A protein surface that mixes hydrocarbon side chains with charged ones poses a double problem: a binder must cover the nonpolar groups while compensating any charge that it takes away from water. The target here, a bacterial PIN domain nuclease, presents such a surface, and the starting design is a helical minibinder of 91 residues. All structures are computed, and each replacement's effect is inferred from the modelled interface rather than measured.

Target sequence: MGRGGGRENLRGQNRRAHGRAVRILDTDTCIEILRGNRTVIERRAAVLDVVVTTWVTAAELYFGAAVSKAPDGNRTVVDDFLQSTAAIDMDFRAARTFGEIKALLQRRGEMVPDADLLIGAIALARAATLITGNSRHFARMPGLQCEDWIHP

Starting binder: MMTLSESFRELSRRLEGVDNIDDIVALLVRAINRDPRLRRLFERNAKKGFSPEKFVDHFRKFLKAAPDEEERNQIIREFVFLLFVIALYSQ

Co-folded model of the target and the binder:
């Protein structure tokens, strides 16, 4: 399986799990899939729910490819990954959520990288579970549900 | 000679053109058995609990649960990509 409004382009990709939770892969989880991590891949293959990533993660993956030892080959792997796993955009709700949580964290003197905040805000806006091995970062974002595929 | 990535893109396109779920699964199984890299991968990973049979069972189950062709094709792309990265980085 894989709704949204017209802004997210997920409707055709994610309907195998009608009414099921959406899971969003963070960047590190995507990297572990691309590295052939068997634990993560077996979990990915076993999940019937809709699984997507974000264009924030896609940007980070393309940067990683560009600075790697084999930029062209690694870019092709990222291209292929994004054909197999849809990336969703930040929308109006995610943008609002990002600003509110960033202001909250700043008032508390807590630091979370902007890319992580964007990913978490997208997950919150979609009421999706975030798949991440870095639960400490994301625990700072109120209401965000997390699941860890990297550390069994 | 095709690259590994091109071979898996071609496999995905071939499977997406097939209407019958049992035929889709049979073609994937054939592709696994005919590719020395995938065959070697599954032999190595059997000791670590990764099973080609489980992988194929999940594939079949998810295809049967797909509500339409678009979701079925997405499942195909997902599973073919997982085979690709396993083949690329197998130990």
């Amino acid at each position: 399986m894989g709704r949204g409004g017209g802004r997210e382009n997920l409707r055709g990709q994610n309907r195998r799990a009608h009414g099921r939770a959406v899971r969003i892969l963070d960047t590190d989880t995507c990297i572990e899939i691309l590295r052939g991590n068997r634990t993560v891949i077996e979990r990915r293959a076993a999940v019937l729910d809709v699984v997507v990533t974000t264009w924030v993660t896609a940007a980070e993956l393309y940067f990683g490819a560009a600075v790697s030892k084999a930029p062209d080959g690694n870019r092709t792997v990222v291209d292929d990954f994004l054909q197999s796993t849809a990336a969703i955009d930040m929308d109006f709700r995610a943008a609002r959520t990002f600003g509110e949580i960033k202001a909250l964290l700043q008032r508390r003197g807590e630091m979370v990288p902007d890319a992580d905040l964007l990913i978490g805000a997208i997950a919150l806006a979609r009421a999706a579970t975030l798949i991440t091995g870095n639960s400490r970062h994301f625990a700072r974002m109120p209401g965000l549900q997390c699941e860890d595929w990297i550390h069994p | 000679m095709m690259t590994l990535s091109e071979s898996f893109r071609e496999l995905s396109r071939r499977l997406e053109g097939v209407d019958n779920i049992d035929d889709i699964v049979a073609l994937l199984v054939r592709a696994i058995n005919r590719d020395p890299r995938l065959r070697r991968l599954f032999e190595r990973n059997a000791k670590k609990g990764f099973s080609p049979e489980k992988f194929v069972d999940h594939f079949r189950k998810f295809l049967k649960a797909a509500p339409d062709e678009e979701e079925r094709n997405q499942i195909i792309r997902e599973f073919v990509f997982l085979l690709f990265v396993i083949a690329l980085y197998s130990q």

Each trial alters the incumbent, the best binder so far, and is compared with it. The first puts tyrosine in place of the binder's His58, which rests against target Ala45 and Ala46 from helix 4. Predicted binding is essentially unchanged, and histidine stays. Tyrosine covers the same alanines, suggesting that either flat ring suits their small side chains.

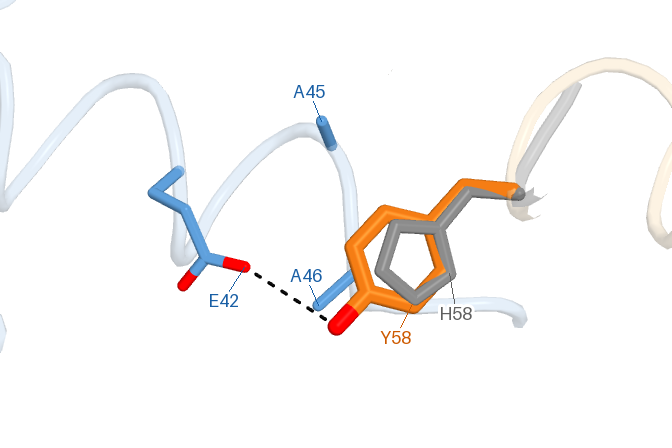
Tyrosine (new side chain, orange) in place of His58 (old, gray), with target Glu42, Ala45 and Ala46 in blue. Here and below, any dashes link polar atoms that lie close in one sampled model; a bond that most other predictions lack is treated as absent in the text.

The second trial puts arginine in place of Ser5, which hydrogen-bonds from helix 1 to target Asp80. The variant comes out level in the prediction and is set aside. Arginine reaches target Thr76 and forms a salt bridge with Asp80, but the cost of ordering a long, hydrated side chain may offset the gain.

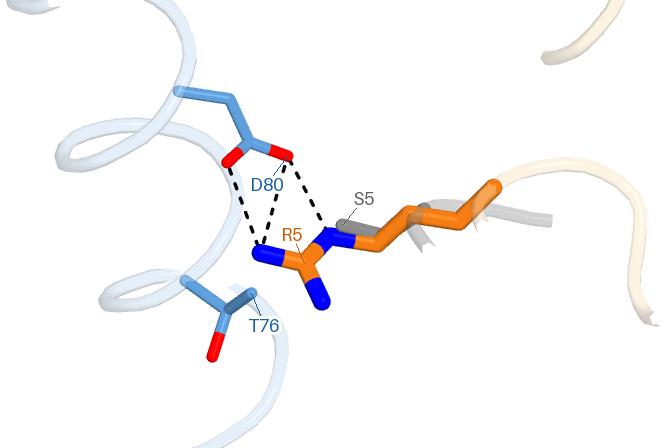
Arginine in place of Ser5, with target Thr76 and Asp80.

Next comes histidine in place of Tyr89, a helix 5 residue lying against target Leu34 and Arg35. Predicted affinity increases, and the variant becomes the incumbent. His89 hydrogen-bonds to the target backbone at Leu34 and contacts Arg35 and Gly36. Either the new bond or the removal of the larger ring could be responsible.

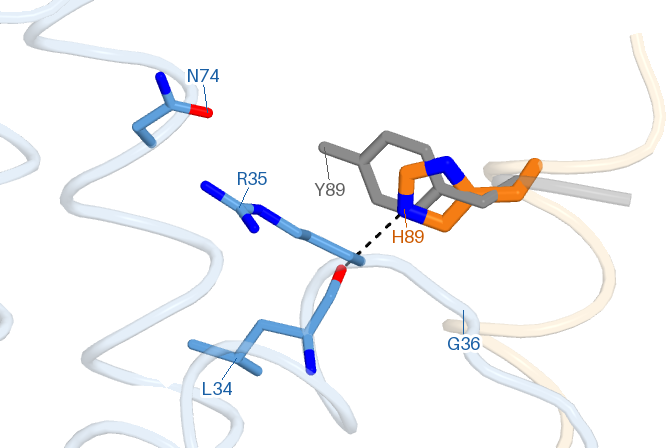
Histidine in place of Tyr89, with target Leu34, Arg35 and Gly36.

The fourth trial puts lysine in place of Phe84, whose ring meets target Val77 from helix 5. This is predicted to diminish binding, so phenylalanine remains. Lysine gives up the valine contact for a salt bridge with target Asp80. That carboxylate already pairs with binder Arg9, so another cation probably offers too little to repay the lost ring.

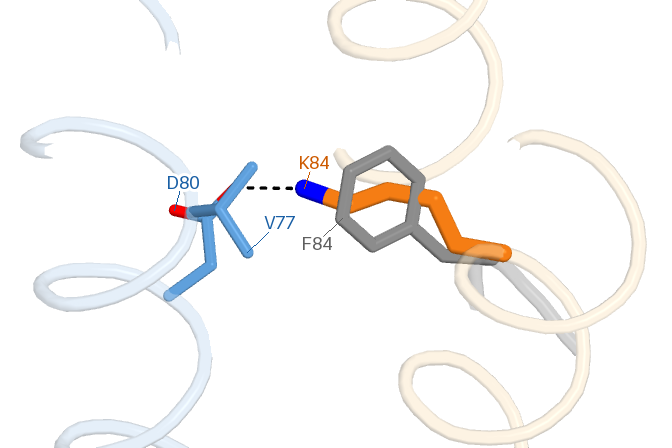
Lysine in place of Phe84, with target Val77 and Asp80.

On the same helix, glutamine is tried in place of Glu78, the salt-bridge partner of target Arg44. The replacement comes out ahead in the prediction and is kept. Gln78 hydrogen-bonds to Arg44 and lies against it, while binder Pro67 gains contact with target His18. A neutral amide is cheaper to dehydrate than a carboxylate, which may matter beside the nonpolar part of the site.

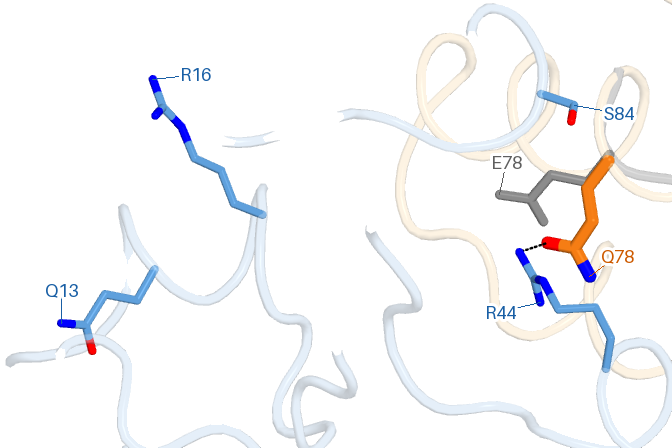
Glutamine in place of Glu78, with target Arg44 and Ser84.

The sixth trial puts glutamate in place of Asp68, a loop residue with no lasting target contact. Predicted affinity holds steady, and the incumbent stands. Glutamate finds no consistent partner either. The contact between binder Pro67 and target His18 disappears, so it probably contributes little.

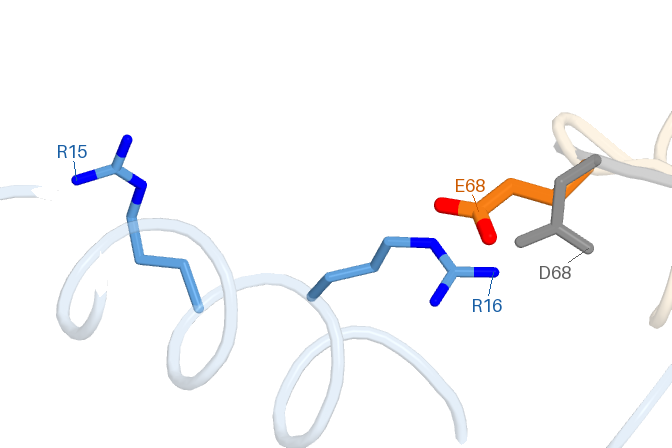
Glutamate in place of Asp68, with target Arg15 and Arg16.

Alanine then goes in place of His89, which bonds to the backbone of target Leu34 and touches Arg35 and Gly36. Predicted binding is about the same, and histidine is retained. Alanine only grazes Arg35 and Gly36, and the hydrogen bond is gone. The earlier gain here therefore seems to owe more to removing tyrosine than to anything histidine adds.

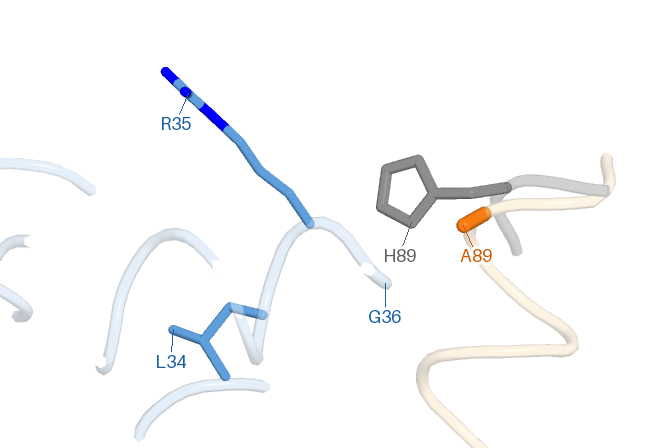
Alanine in place of His89, with target Leu34, Arg35 and Gly36.

The eighth trial puts isoleucine in place of His58, over target Ala45 and Ala46. Predicted affinity decreases sharply, and the replacement is rejected. Isoleucine scarcely reaches Ala45, and the binder's neighboring Phe55 loses that alanine too. Since tyrosine is tolerated, the likely cause is shape: a branched side chain cannot spread over this surface as a ring does.

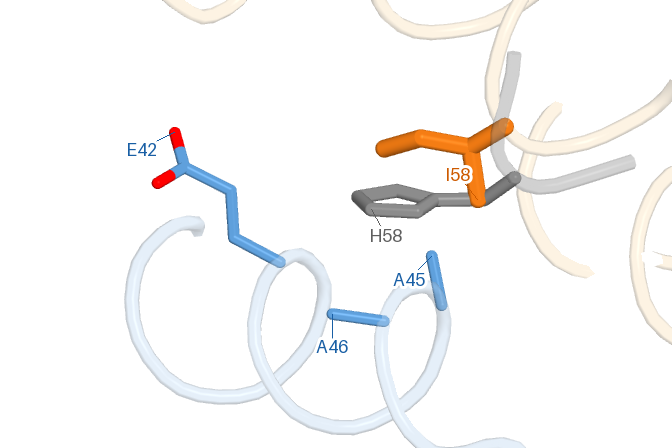
Isoleucine in place of His58, with target Glu42, Ala45 and Ala46.

The ninth trial combines methionine in place of Leu41, glutamine in place of Arg77 and isoleucine in place of Leu82. Leu41, on helix 3, brushes target Arg38. On helix 5, Arg77 contacts target Gln83 and Ser84, bonding to the former's backbone, and Leu82 sits against target Ile41, Arg44 and Ala45. The combination greatly underperforms in silico and is discarded. Met41 settles against Arg38, but Gln77 keeps only Ser84, Ile82 keeps only Ala45, and binder Ile86 loses Ile41. Poorer packing around target Ile41 is a plausible cause, as is the lost backbone bond; the trial cannot separate them.

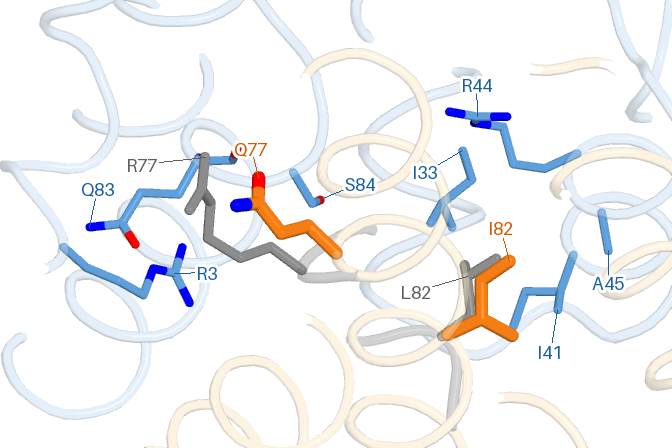
Isoleucine in place of Leu82 and glutamine in place of Arg77, with target Ile41, Arg44, Ala45, Gln83 and Ser84.

Leucine is next tried in place of Phe62, which extends from helix 4 across target Ala45, Ala46, Val47 and Leu48. The prediction shows no real difference, leaving the incumbent as it is. Leucine retains only Leu48, which suggests that the ring's broader coverage brings little net benefit.

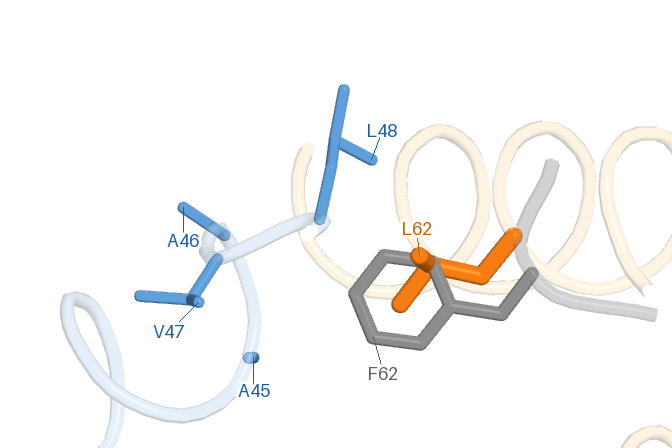
Leucine in place of Phe62, with target Ala45 through Leu48.

The eleventh trial puts leucine in place of binder Phe81, on helix 5, which nestles among the target's Leu34, Asp80, Phe81 and Ser84. Predicted binding is greatly reduced, and phenylalanine stays. The variant cannot be placed reliably on the target, so its contacts cannot be read. The aromatic ring may be an anchor that the smaller leucine cannot replace.

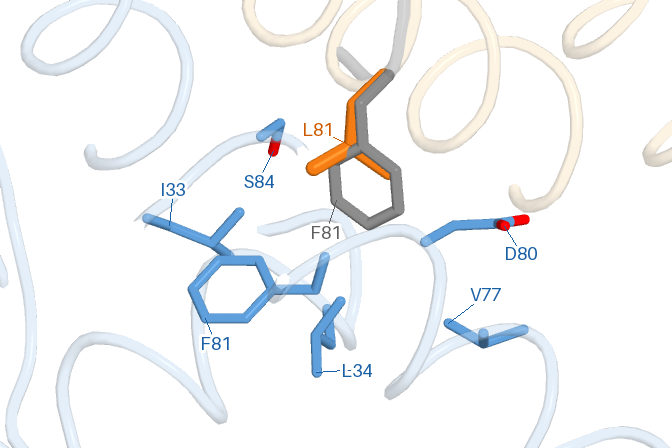
Leucine in place of binder Phe81, with target Leu34, Asp80, Phe81 and Ser84.

One residue along, phenylalanine goes in place of Leu82, which contacts target Ile41, Arg44 and Ala45. The variant comes out behind in the prediction and is dropped. The ring keeps those partners, but binder Phe81 loses target Ser84 and binder His89 loses target Gly36. The added bulk probably disturbs the seating of helix 5.

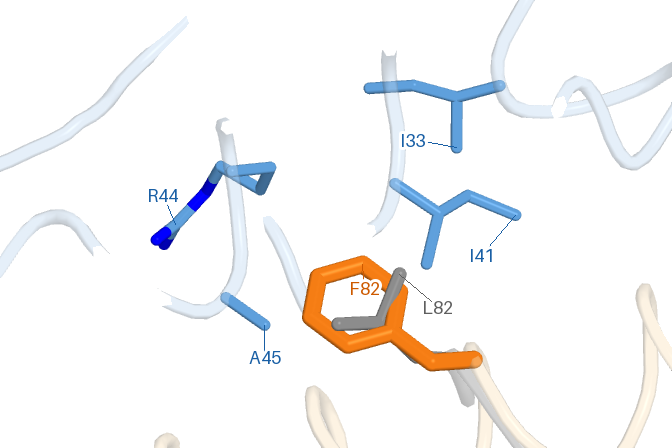
Phenylalanine in place of Leu82, with target Ile41, Arg44 and Ala45.

The thirteenth trial puts alanine in place of Phe62, the ring spanning target Ala45 through Leu48. This is predicted to boost binding, giving a new incumbent. Ala62 makes only glancing contact with Leu48, yet binder His58, one turn away, gains a hydrogen bond to target Glu42. A very small side chain may let helix 4 settle in a way that neither phenylalanine nor leucine allows.

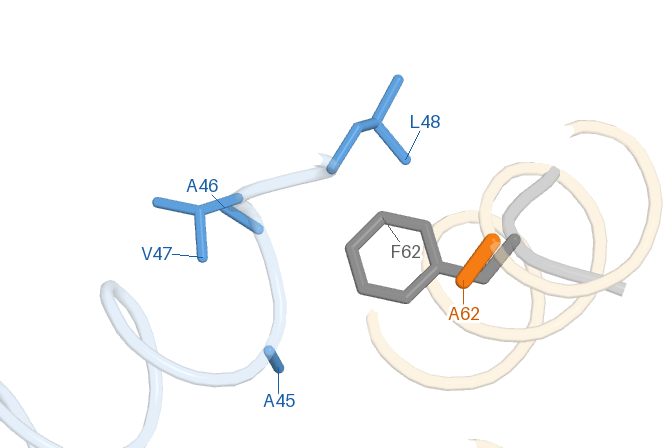
Alanine in place of Phe62, with target Ala45 through Leu48.

The following trial joins isoleucine in place of Ala62, glutamine in place of Pro67 and threonine in place of Phe79. Ala62 skims target Leu48, the loop residue Pro67 skims target Arg20, and Phe79, on helix 5, lies against target Ala45. Predicted affinity decreases steeply, and none is kept. Ile62 contacts Leu48, Gln67 lightly touches target Leu10, Asn14 and Arg15, and Thr79 has no stable partner. Binder His58 also loses its bond to target Glu42. Renewed bulk at position 62 and the missing ring at 79 could both contribute, though no replacement is isolated.

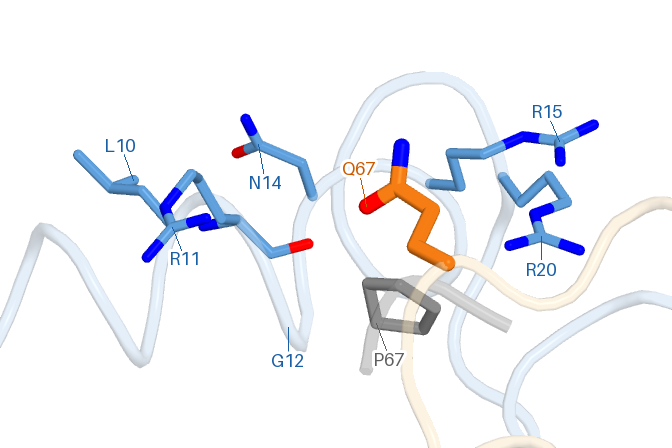
Glutamine in place of Pro67, with target Leu10, Asn14, Arg15 and Arg20.

The fifteenth trial brings arginine in place of Ser5, glutamate in place of Asn45 and alanine in place of Ser90. Ser5 hydrogen-bonds to target Asp80, and Asn45, on helix 3, to target Arg38; Ser90, on helix 5, has no regular target contact. Predicted binding is improved, and all three are carried forward. Arg5 contacts target Thr76 and forms a salt bridge with Asp80, Glu45 forms one with Arg38, and Ala90 remains unengaged. Binder Arg9 gains a hydrogen bond to target Gln83 as Arg77 loses its own, and binder Phe84 leaves target Val77. Better charge matching is a reasonable explanation, but Arg5 alone made no difference earlier, and the credit belongs to the set.

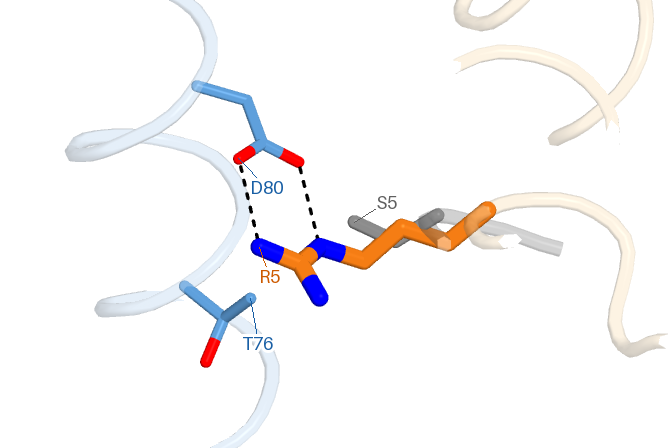
Arginine in place of Ser5, with target Thr76 and Asp80.

Tyrosine is then tried again in place of His58, which now bonds to target Glu42 besides covering Ala45 and Ala46. The two designs perform alike in silico, and histidine remains. Tyrosine preserves these interactions and also leans on Glu42, consistent with a position that accepts either polar ring.

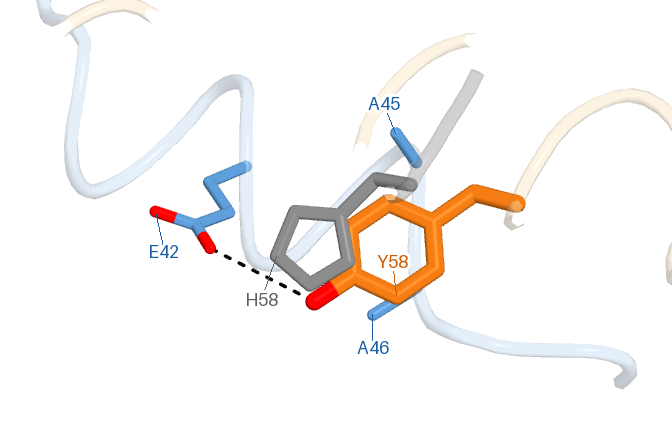
Tyrosine in place of His58, with target Glu42, Ala45 and Ala46.

The seventeenth trial puts glutamine in place of binder Arg34, a helix 2 residue without a steady target partner. Predicted binding is effectively unchanged, and arginine stays. Glutamine also lies away from the target, which presumably explains the indifference.

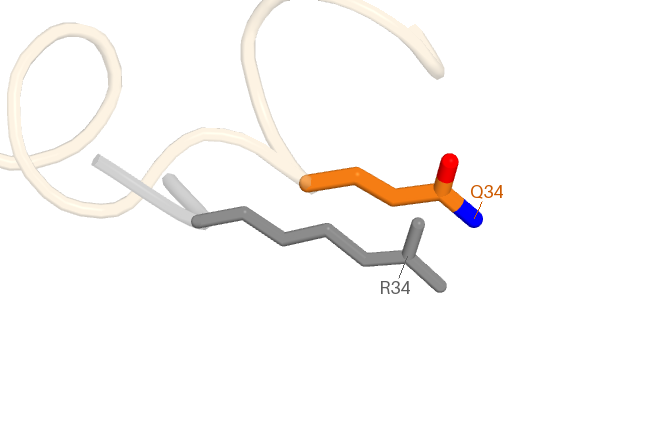
Glutamine in place of Arg34, with no target residue near enough to show.

The eighteenth trial combines arginine in place of Lys54, methionine in place of His58 and glutamate in place of Leu82. Lys54, on helix 4, forms a salt bridge with target Glu42; His58 bonds to that glutamate and covers target Ala45 and Ala46; Leu82 meets target Ile41, Arg44 and Ala45. The variant underperforms in silico and is not adopted. Arg54 keeps the salt bridge, Met58 keeps the alanines without the hydrogen bond, and Glu82 touches only Ile41. Binder Gln78 also loses its bond to Arg44. A carboxylate against hydrocarbon is probably costly, but the other replacements may share the blame.

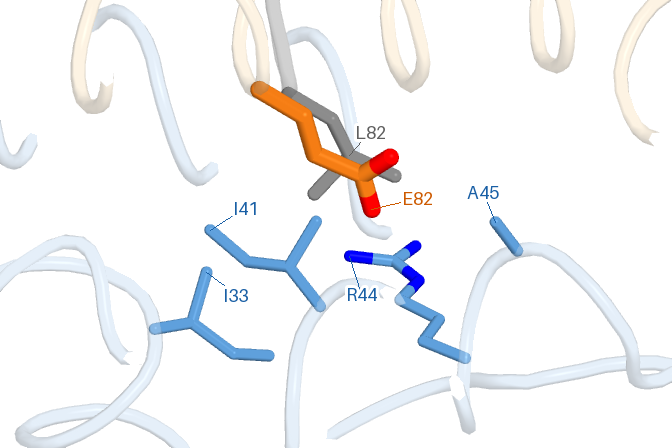
Glutamate in place of Leu82, with target Ile41, Arg44 and Ala45.

The best design overall is the incumbent from the fifteenth trial, carrying Arg5, Glu45, Ala62, Gln78, His89 and Ala90. It comes out far ahead of the starting binder in the prediction, with a confidently modelled interface.

Final binder: MMTLRESFRELSRRLEGVDNIDDIVALLVRAINRDPRLRRLFEREAKKGFSPEKFVDHFRKALKAAPDEEERNQIIRQFVFLLFVIALHAQ

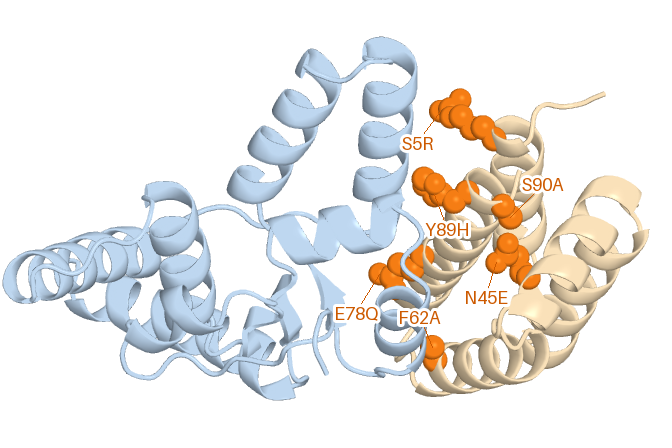
The final complex, with the target pale blue, the binder pale orange and side chains that differ from the start as orange spheres.

Against this target, the predictions favor a nonpolar face on binder helix 5: an aromatic ring at 81 and leucine at 82, accompanied by Phe79, Val85 and Ile86, covering target Leu34, Ile41, Ala45 and Phe81. Beside that face, they prefer neutral glutamine at binder position 78, opposite target Arg44, and histidine or alanine over tyrosine at 89. On helix 4 they favor a flat, polar ring at 58 and a very small residue at 62. Around the edge, the best model pairs binder Arg5 and Arg9 with target Asp80, Glu45 with target Arg38, Lys54 with target Glu42 and Glu71 with target Arg20, although no single pair is shown to give a gain. The changes to avoid, as modelled, are leucine at 81, extra bulk and probably charge at 82, isoleucine at 58, and trading the ring at 84 for a lysine salt bridge.